Mutating a nanobody against the archaeal protein LFW35_00020

The target is LFW35_00020, a protein from Archaea, of which the sequence here may be a single domain. Its binding site spans strands, loops and a short stretch of helix, mixing nonpolar and charged side chains.

Target sequence: MRNIIKFLLESGLVGGAFSGKTGEYLVRLARWQIEERLGEKVAPPKKPEDSLLQKNMGAFVTLHAFKPRELRGCIGYIEPIMPLEKTVRECALHSAFGDSRFMPLEKSELSNTVVEVSVLTLPEIIEVKSPKEYLKKIEIGKDGLVLEAGHYRGVFLPQVPVEQKWNVEEYLCELCGKAGADADCWLAQDVKVYKFQTHIFSEEKPNGKVMKES

Starting binder, a 126-residue nanobody: QVQLVESGGGLVQAGDSLRLSCAASGRSFIFYDMGWFRQALGKEREFVAVITALGGSTYYTDSVKGRFTISRDNAKNTVYLQMNSLKPEDTAVYYCARRDLFISGPMTSEENYHYWGQGTQVTVSS

Folding the sequences together gives this model.
């Protein structure tokens, strides 16, 4: 039995179909890569049998201090330019040691560091008959947005409107401004809005159980 | 490592047509906006056309609208510029460039195009 949904999931074109084992592996792989670089004697995580690991996919690795809770590094490749496994390994190293906002991670920080991996979906057009339909088809906290208004392009990741406490209308207005267009450009008939999601797997606590956020 | 290689330039007479090609190496061509820029002798490089990664929308500088058509073939990792009704003022080195679809800002600004070809000369005689 084959259908378009199964094909899209196998090709990596539709987000959301990661097994819990694959998500856990990616988080443990990210932590392991950082630990190895810091000279820790730790075994690599056991690789699951999942073809998605070899698919080209975009991803982010995010590091937080656990107590107090705060950002410690976040680097990603949004473009799916290399296999997901390699993307996660490289992003882990960059987030720990190459994020210019922070000093390189030190070995003593490992016990207070939480690792998170985000995998990105390909943006899909939001089909609307009128601009007001966007208000029903965009979900704050779930949907990242790409806007095209003429030659202007605006992009926000899904966490931005949550952090800013925007409703959907504010999200769209701010997205237009991010693109360099008028704040109300999303009301025009010739504007295109796309949505994408992230699939987020995070340690509950440093080196702890890996949870999928929904 | 990404490489962009333009071809199809040459010497033509006013009114003629010419088709430029840009072959892109590397993976994931479908995730990039592809643009053409040009630089006439003694002038700054200027935007000509872009075709977007999402949906294939096209945008042109005013002086080429209706005469030039940008297109892409994702199976061949190639972008094209069909140039019709060429004028002497179209004489320039034409550059292929690409930008990431997730970058905000105008697609007509060269500052967000991170990879550039070496250019191909187009000369239009009167």
């Amino acid at each position: 039995m084959r259908n378009i949904i199964k094909f899209l999931l196998e090709s990596g074109l539709v987000g959301g179909a990661f097994s819990g084992k694959t998500g856990e592996y990616l988080v443990r792989l990210a932590r392991w890569q950082i630990e190895e670089r810091l000279g820790e004697k730790v075994a690599p995580p056991k690789k699951p049998e999942d073809s998605l690991l070899q698919k080209n996919m975009g991803a982010f690795v995010t590091l937080h201090a656990f107590k107090p809770r705060e950002l410690r590094g976040c680097i990603g490749y949004i473009e799916p330019i290399m296999p997901l496994e390699k993307t996660v390994r490289e992003c882990a190293l960059h987030s720990a040691f190459g994020d210019s906002r922070f000093m390189p991670l030190e070995k003593s920080e490992l016990s207070n560091t939480v690792v998170e991996v985000s995998v990105l979906t390909l943006p899909e057009i939001i089909e609307v008959k009128s601009p007001k339909e966007y208000l029903k088809k965009i979900e704050i906290g779930k949907d990242g947005l790409v806007l095209e208004a003429g030659h202007y392009r605006g992009v926000f990741l899904p966490q931005v409107p949550v952090e800013q406490k925007w409703n959907v209308e504010e999200y769209l207005c701010e997205l237009c401004g991010k693109a360099g267009a008028d704040a109300d450009c999303w009301l025009a008939q010739d504007v295109k809005v796309y949505k994408f999601q992230t699939h987020i797997f995070s340690e509950e606590k440093p080196n702890g159980k890996v949870m999928k956020e929904s | 490592q990404v490489q962009l290689v333009e071809s199809g330039g040459g010497l033509v007479q006013a009114g003629d047509s010419l088709r430029l090609s840009c072959a892109a190496s590397g993976r994931s061509f479908i995730f990039y906006d592809m643009g053409w820029f040009r630089q006439a002798l003694g002038k700054e490089r200027e935007f000509v056309a872009v075709i977007t990664a999402l949906g294939g929308s096209t945008y042109y500088t005013d002086s080429v609208k209706g005469r030039f058509t940008i297109s892409r073939d994702n199976a061949k990792n190639t972008v094209y510029l069909q140039m019709n009704s060429l004028k002497p003022e179209d004489t320039a080195v034409y550059y292929c460039a690409r930008r990431d679809l997730f970058i905000s800002g105008p697609m007509t600004s060269e500052e967000n195009y991170h990879y550039w070809g070496q250019g191909t000369q187009v000369t239009v005689s009167s």

Numbering is sequential along each chain, with no antibody scheme. All structures and outcomes here are computed predictions, untested by experiment. Each variant is built on the running best, initially the starting design.

Y32R/S104W changes binder Tyr32 in CDR1, which rests against target Glu79, and binder Ser104 in CDR3, which hydrogen-bonds to the backbone of target Val155 and touches Lys178. With these mutations, the modelled complex appears far less stable than the running best. No reliable pose emerges, but tryptophan may be too large for the serine's niche.

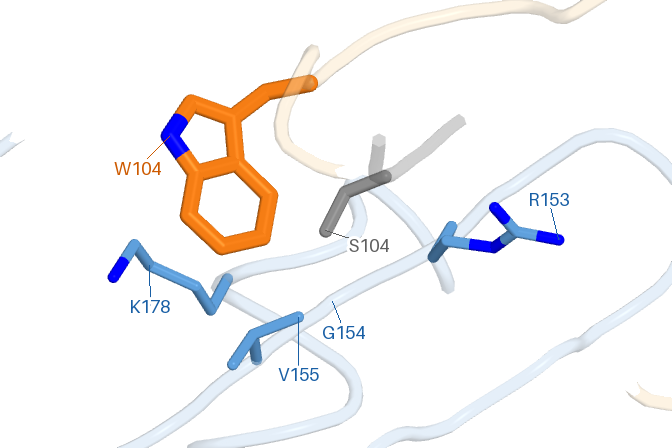
S104W near target Val155 and Lys178, with the old side chain gray, the new one orange and target residues blue. Here and below, any dashes link polar atoms that lie close in one sampled model; the description keeps to bonds found in a majority of the models.

Y59H/L101F/S104N alters binder Ser104 along with Tyr59 in CDR2, which contacts target Gly150 and His151, and binder Leu101, whose backbone bonds to target Arg153. Binding is predicted to go down. The new phenylalanine and asparagine add packing, but binder Leu54 loses contacts with target Val146 and Tyr194, suggesting that extra bulk shifts the fit.

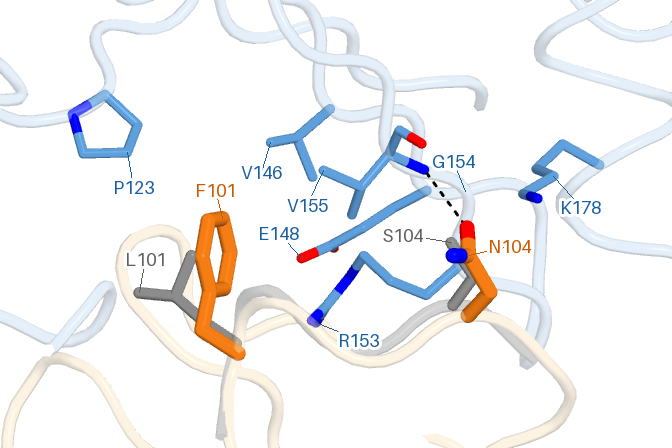
L101F and S104N among target Pro123, Val146, Arg153 and Lys178.

Y32V/F102Y/S104D revisits two binder positions and changes Phe102, which lies against target Ile78, Pro123 and Phe196. In silico, this looks like a downgrade. Binder Asp104 gains a salt bridge to target Lys178, but the valine scarcely reaches target Glu79, and the tyrosine's hydroxyl may suit its nonpolar surroundings poorly.

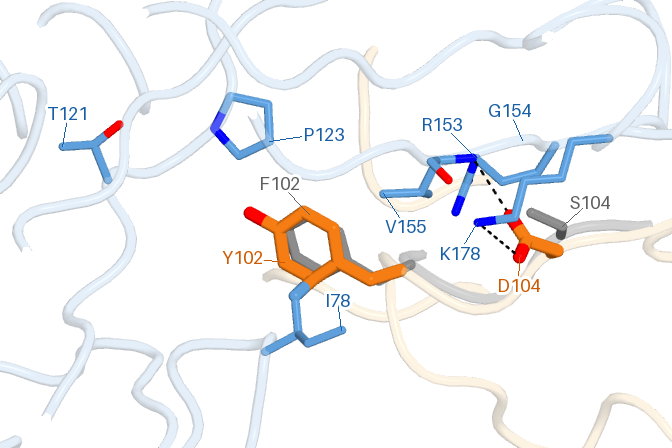
F102Y and S104D with target Ile78, Val155 and Lys178.

R27Q/F31L/Y59H repeats the histidine mutation and replaces binder Arg27, at the interface's edge, and Phe31, which covers target Pro80 and Leu122. This variant is expected to bind about as strongly as the running best, which is retained. Histidine preserves the tyrosine's contacts, while leucine loses target Leu122 without evident net cost.

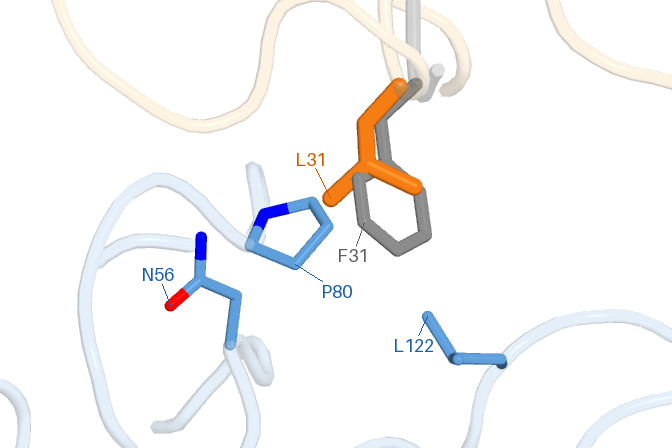
F31L beside target Asn56, Pro80 and Leu122.

L54G/L101V shortens binder Leu101 and strips the side chain from Leu54, which meets target Pro123, Val146 and Tyr194. Calculations indicate that the pair strongly disfavors complex formation. The binder cannot be placed reliably; lost hydrophobic packing is a plausible cause.

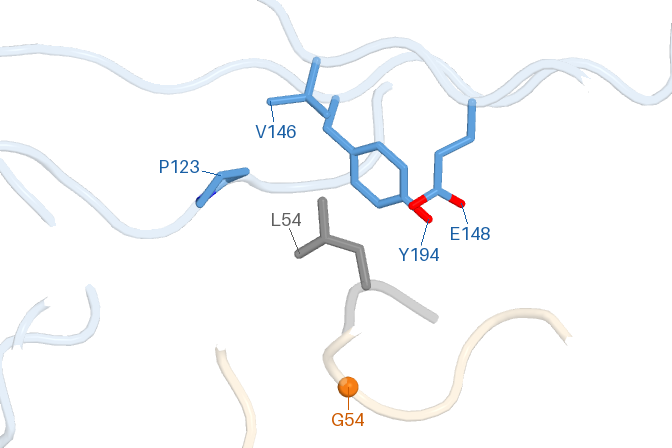
L54G laid onto the earlier design's pose, near target Pro123, Val146 and Tyr194.

D33Y/L54V/I103Q changes binder Leu54 together with Asp33, salt-bridged to target Arg153, and binder Ile103, which only grazes the target. The predicted complex is much less stable and has no dependable pose. Removing a charge pair while shortening a nonpolar contact could explain this.

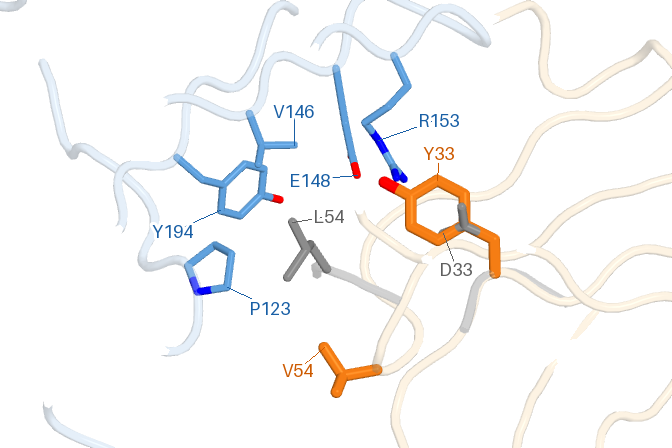
L54V and D33Y laid onto the earlier design's pose, with target Val146, Arg153 and Tyr194.

F31L/G105S pairs the earlier leucine mutation with a change at binder Gly105, bonded backbone to backbone with target Arg153. Predicted binding falls sharply, leaving the pose uncertain. Because F31L was tolerated in another combination, suspicion falls on the serine, which may crowd the backbone pairing.

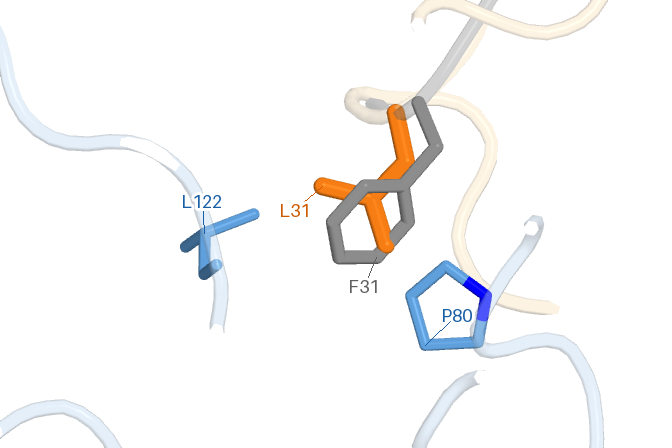
F31L next to target Pro80 and Leu122.

F31W/S104D enlarges the binder's ring over target Pro80 and replaces the serine beside target Lys178. Computationally, this is a step down. Tryptophan adds contact with target Glu79 and aspartate forms its salt bridge, yet binder Leu54 again loses contacts, perhaps outweighing those gains.

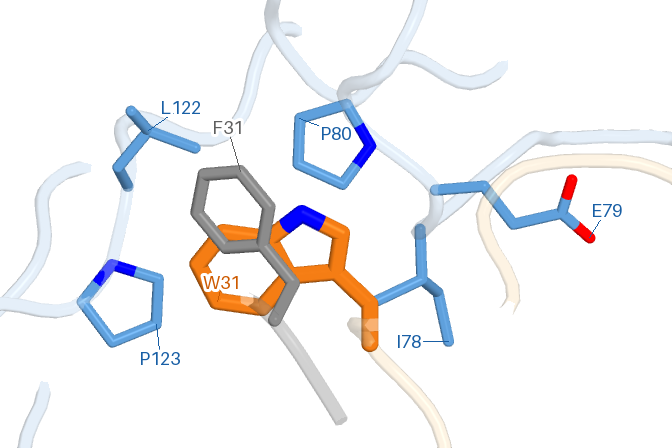
F31W with target Glu79, Pro80 and Leu122.

I103Q/M107N makes two binder residues polar: the peripheral Ile103, and Met107, which lies across target His151 and Arg153. The variant is expected to bind more weakly than the running best. Asparagine keeps the backbone bond to target His151 but loses Arg153, so reduced packing may be responsible.

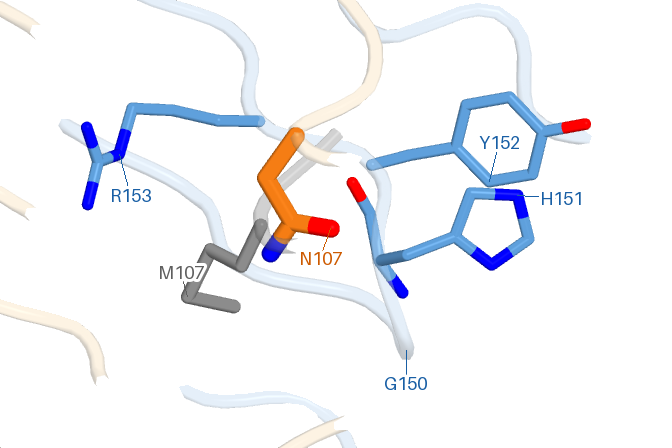
M107N beside target His151 and Arg153.

L101Y/I103M changes two binder residues near target Arg153, one bonded to it through the backbone and one merely brushing it. Calculations indicate that this disfavors the complex. Tyrosine gains packing against target Glu79, Pro80 and Pro123, so the contacts do not explain the decline.

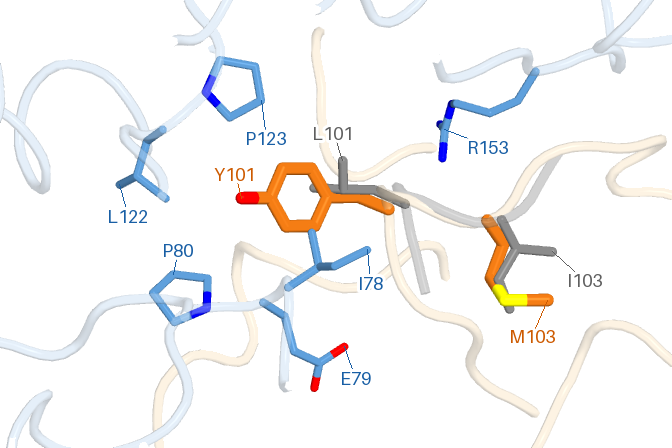
L101Y and I103M among target Glu79, Pro80, Pro123 and Arg153.

D100G/L101I, still on the starting design, removes binder Asp100 from beside target Glu79 and reshapes the neighboring leucine. The modelled complex appears more stable, and this variant becomes the running best. Both new residues form backbone bonds to target Arg153, and isoleucine also bonds to target Glu79 and packs against Pro123. Relief of acid-to-acid repulsion probably helps, although neither mutation is tested alone.

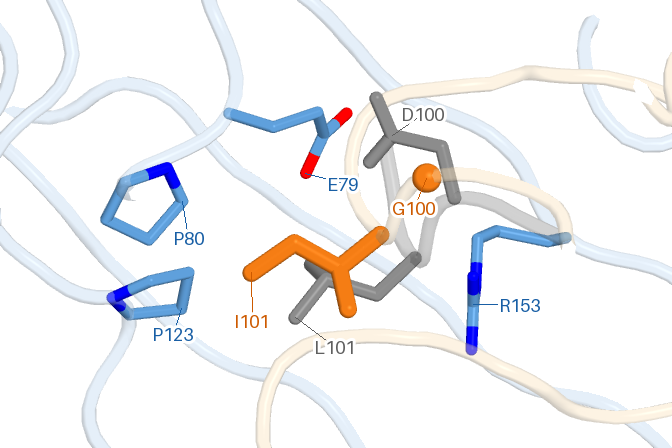
D100G and L101I with target Glu79, Pro123 and Arg153.

F31Y/Y32K/G55S changes binder Phe31, on target Pro80 and Leu122; binder Tyr32, now on target Ile81; and binder Gly55, backbone-bonded to target Tyr194. Binding is predicted to go up, and all three mutations are carried forward. The new tyrosine reaches target Asn56, while serine hydrogen-bonds to target Glu148 and touches Lys192. Lysine makes little contact, so the other two seem likelier contributors.

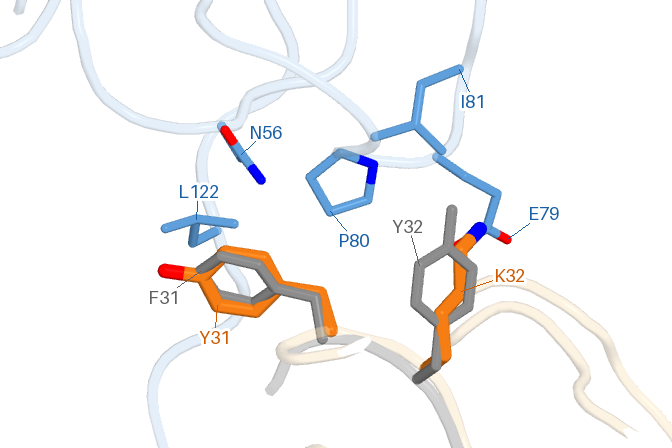
F31Y and Y32K near target Asn56, Glu79, Pro80 and Ile81.

R27M/K32F replaces binder Arg27, now against target Met82, and that loosely engaged lysine. In silico this looks like an upgrade, and it becomes the running best. Methionine makes no lasting contact, whereas phenylalanine spreads over target Glu79, Pro80 and Ile81, suggesting that this loop suits a broad nonpolar ring.

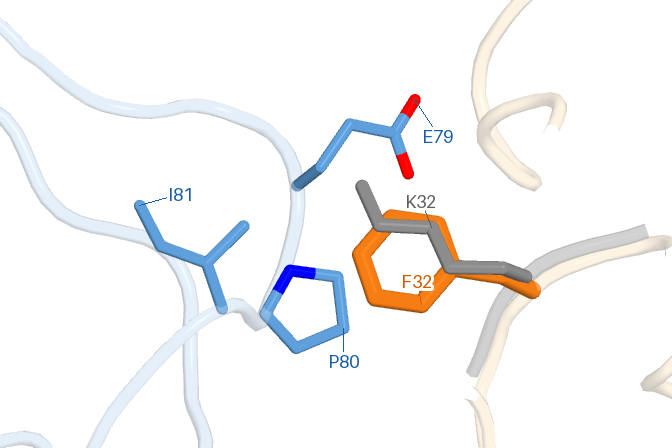
K32F beside target Glu79, Pro80 and Ile81.

S28Y/S104K enlarges binder Ser28, which now skims target Asn56, and binder Ser104, still bonded to target Val155. The variant is expected to bind far more weakly than the running best. Lysine loses that bond and is probably repelled by target Lys178. Tyrosine gains packing on target Asn56, but binder Phe32 and Phe102 both lose contacts.

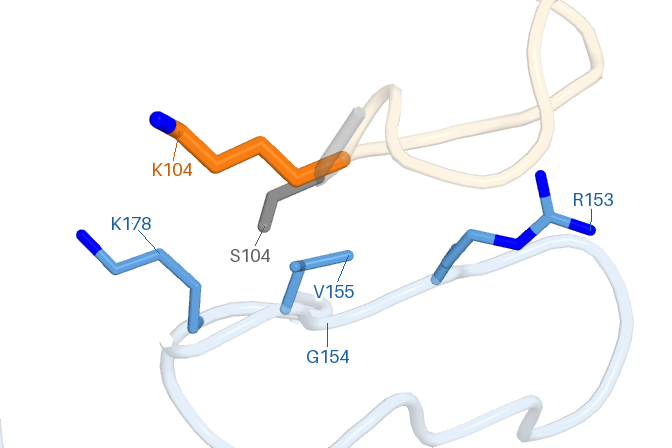
S104K near target Val155 and Lys178.

Y31M/I101L changes binder Tyr31, on target Asn56, Pro80 and Leu122, and binder Ile101, on target Pro80 and Pro123. By calculation, the pair disfavors complex formation. Leucine keeps the isoleucine's contacts while methionine misses target Asn56, hinting that the lost ring matters.

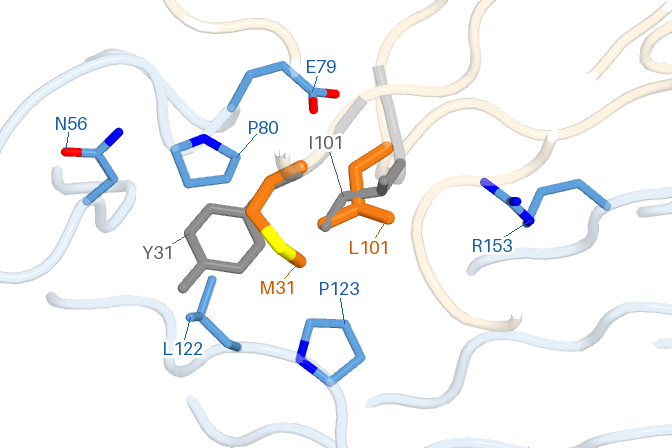
Y31M and I101L with target Asn56, Pro80, Leu122 and Pro123.

G100S/S104N enlarges binder Gly100, lightly touching target Glu79 and Arg153, and the serine bonded to target Val155. The computed complex appears less stable than the running best. Both new side chains add packing, but binder Phe32 and Ile101 leave target Pro80, and binder Phe102 loses a backbone bond to target Glu79. The added bulk may displace CDR3.

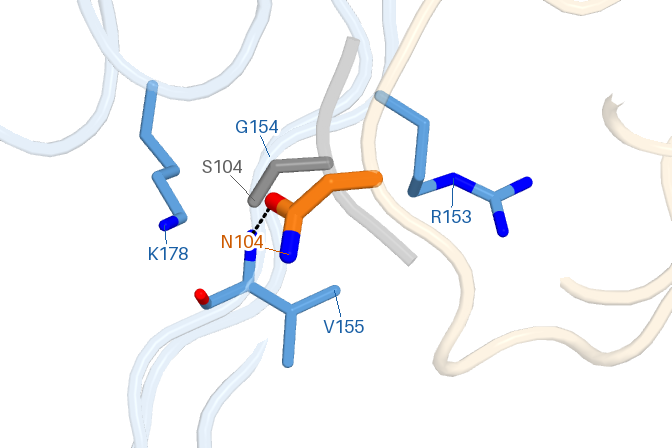
S104N beside target Gly154, Val155 and Lys178.

T52E/L54A/F102M alters binder Thr52, which grazes target Glu148 and Arg153, and binder Leu54 and Phe102, which share the nonpolar surface around target Pro123 and Val146. Predicted binding drops steeply, with no trustworthy pose. Lost packing and a new acid near target Glu148 could both contribute.

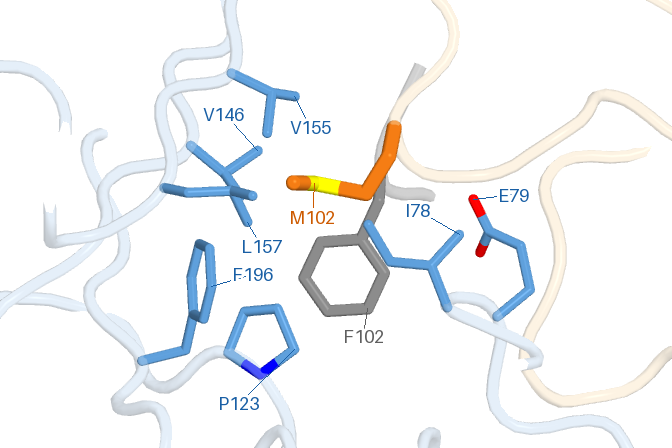
F102M laid onto the earlier design's pose, among target Ile78, Pro123, Val146 and Phe196.

The best design overall carries R27M/F31Y/Y32F/G55S/D100G/L101I relative to the start. It is predicted to bind far better, with a confidently modelled interface.

Final sequence: QVQLVESGGGLVQAGDSLRLSCAASGMSFIYFDMGWFRQALGKEREFVAVITALSGSTYYTDSVKGRFTISRDNAKNTVYLQMNSLKPEDTAVYYCARRGIFISGPMTSEENYHYWGQGTQVTVSS

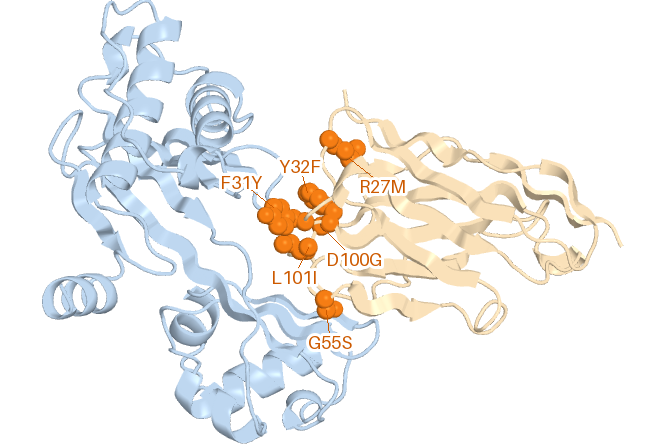
The final complex, with the target pale blue, the binder pale orange and side chains that differ from the start as orange spheres.

Since mutations always came in groups, preferences at single positions are inferences. The predictions favor a hydrophobic center of binder Leu54, Ile101 and Phe102 around target Pro123, and aromatic rings at binder positions 31 and 32 over the target's Pro80 loop. Around these, they favor binder Asp33 paired with target Arg153, binder Ser55 bonded to target Glu148, and binder Met107 across target His151 and Arg153.

In the binder's CDR3, they favor keeping Gly100, Ser104 and Gly105 small; every variant replacing Ser104 fares worse, even with a new salt bridge. They disfavor trimming the hydrophobic center, placing like charges beside target Glu79 or Lys178, and adding bulk that gains local contacts at the expense of established ones.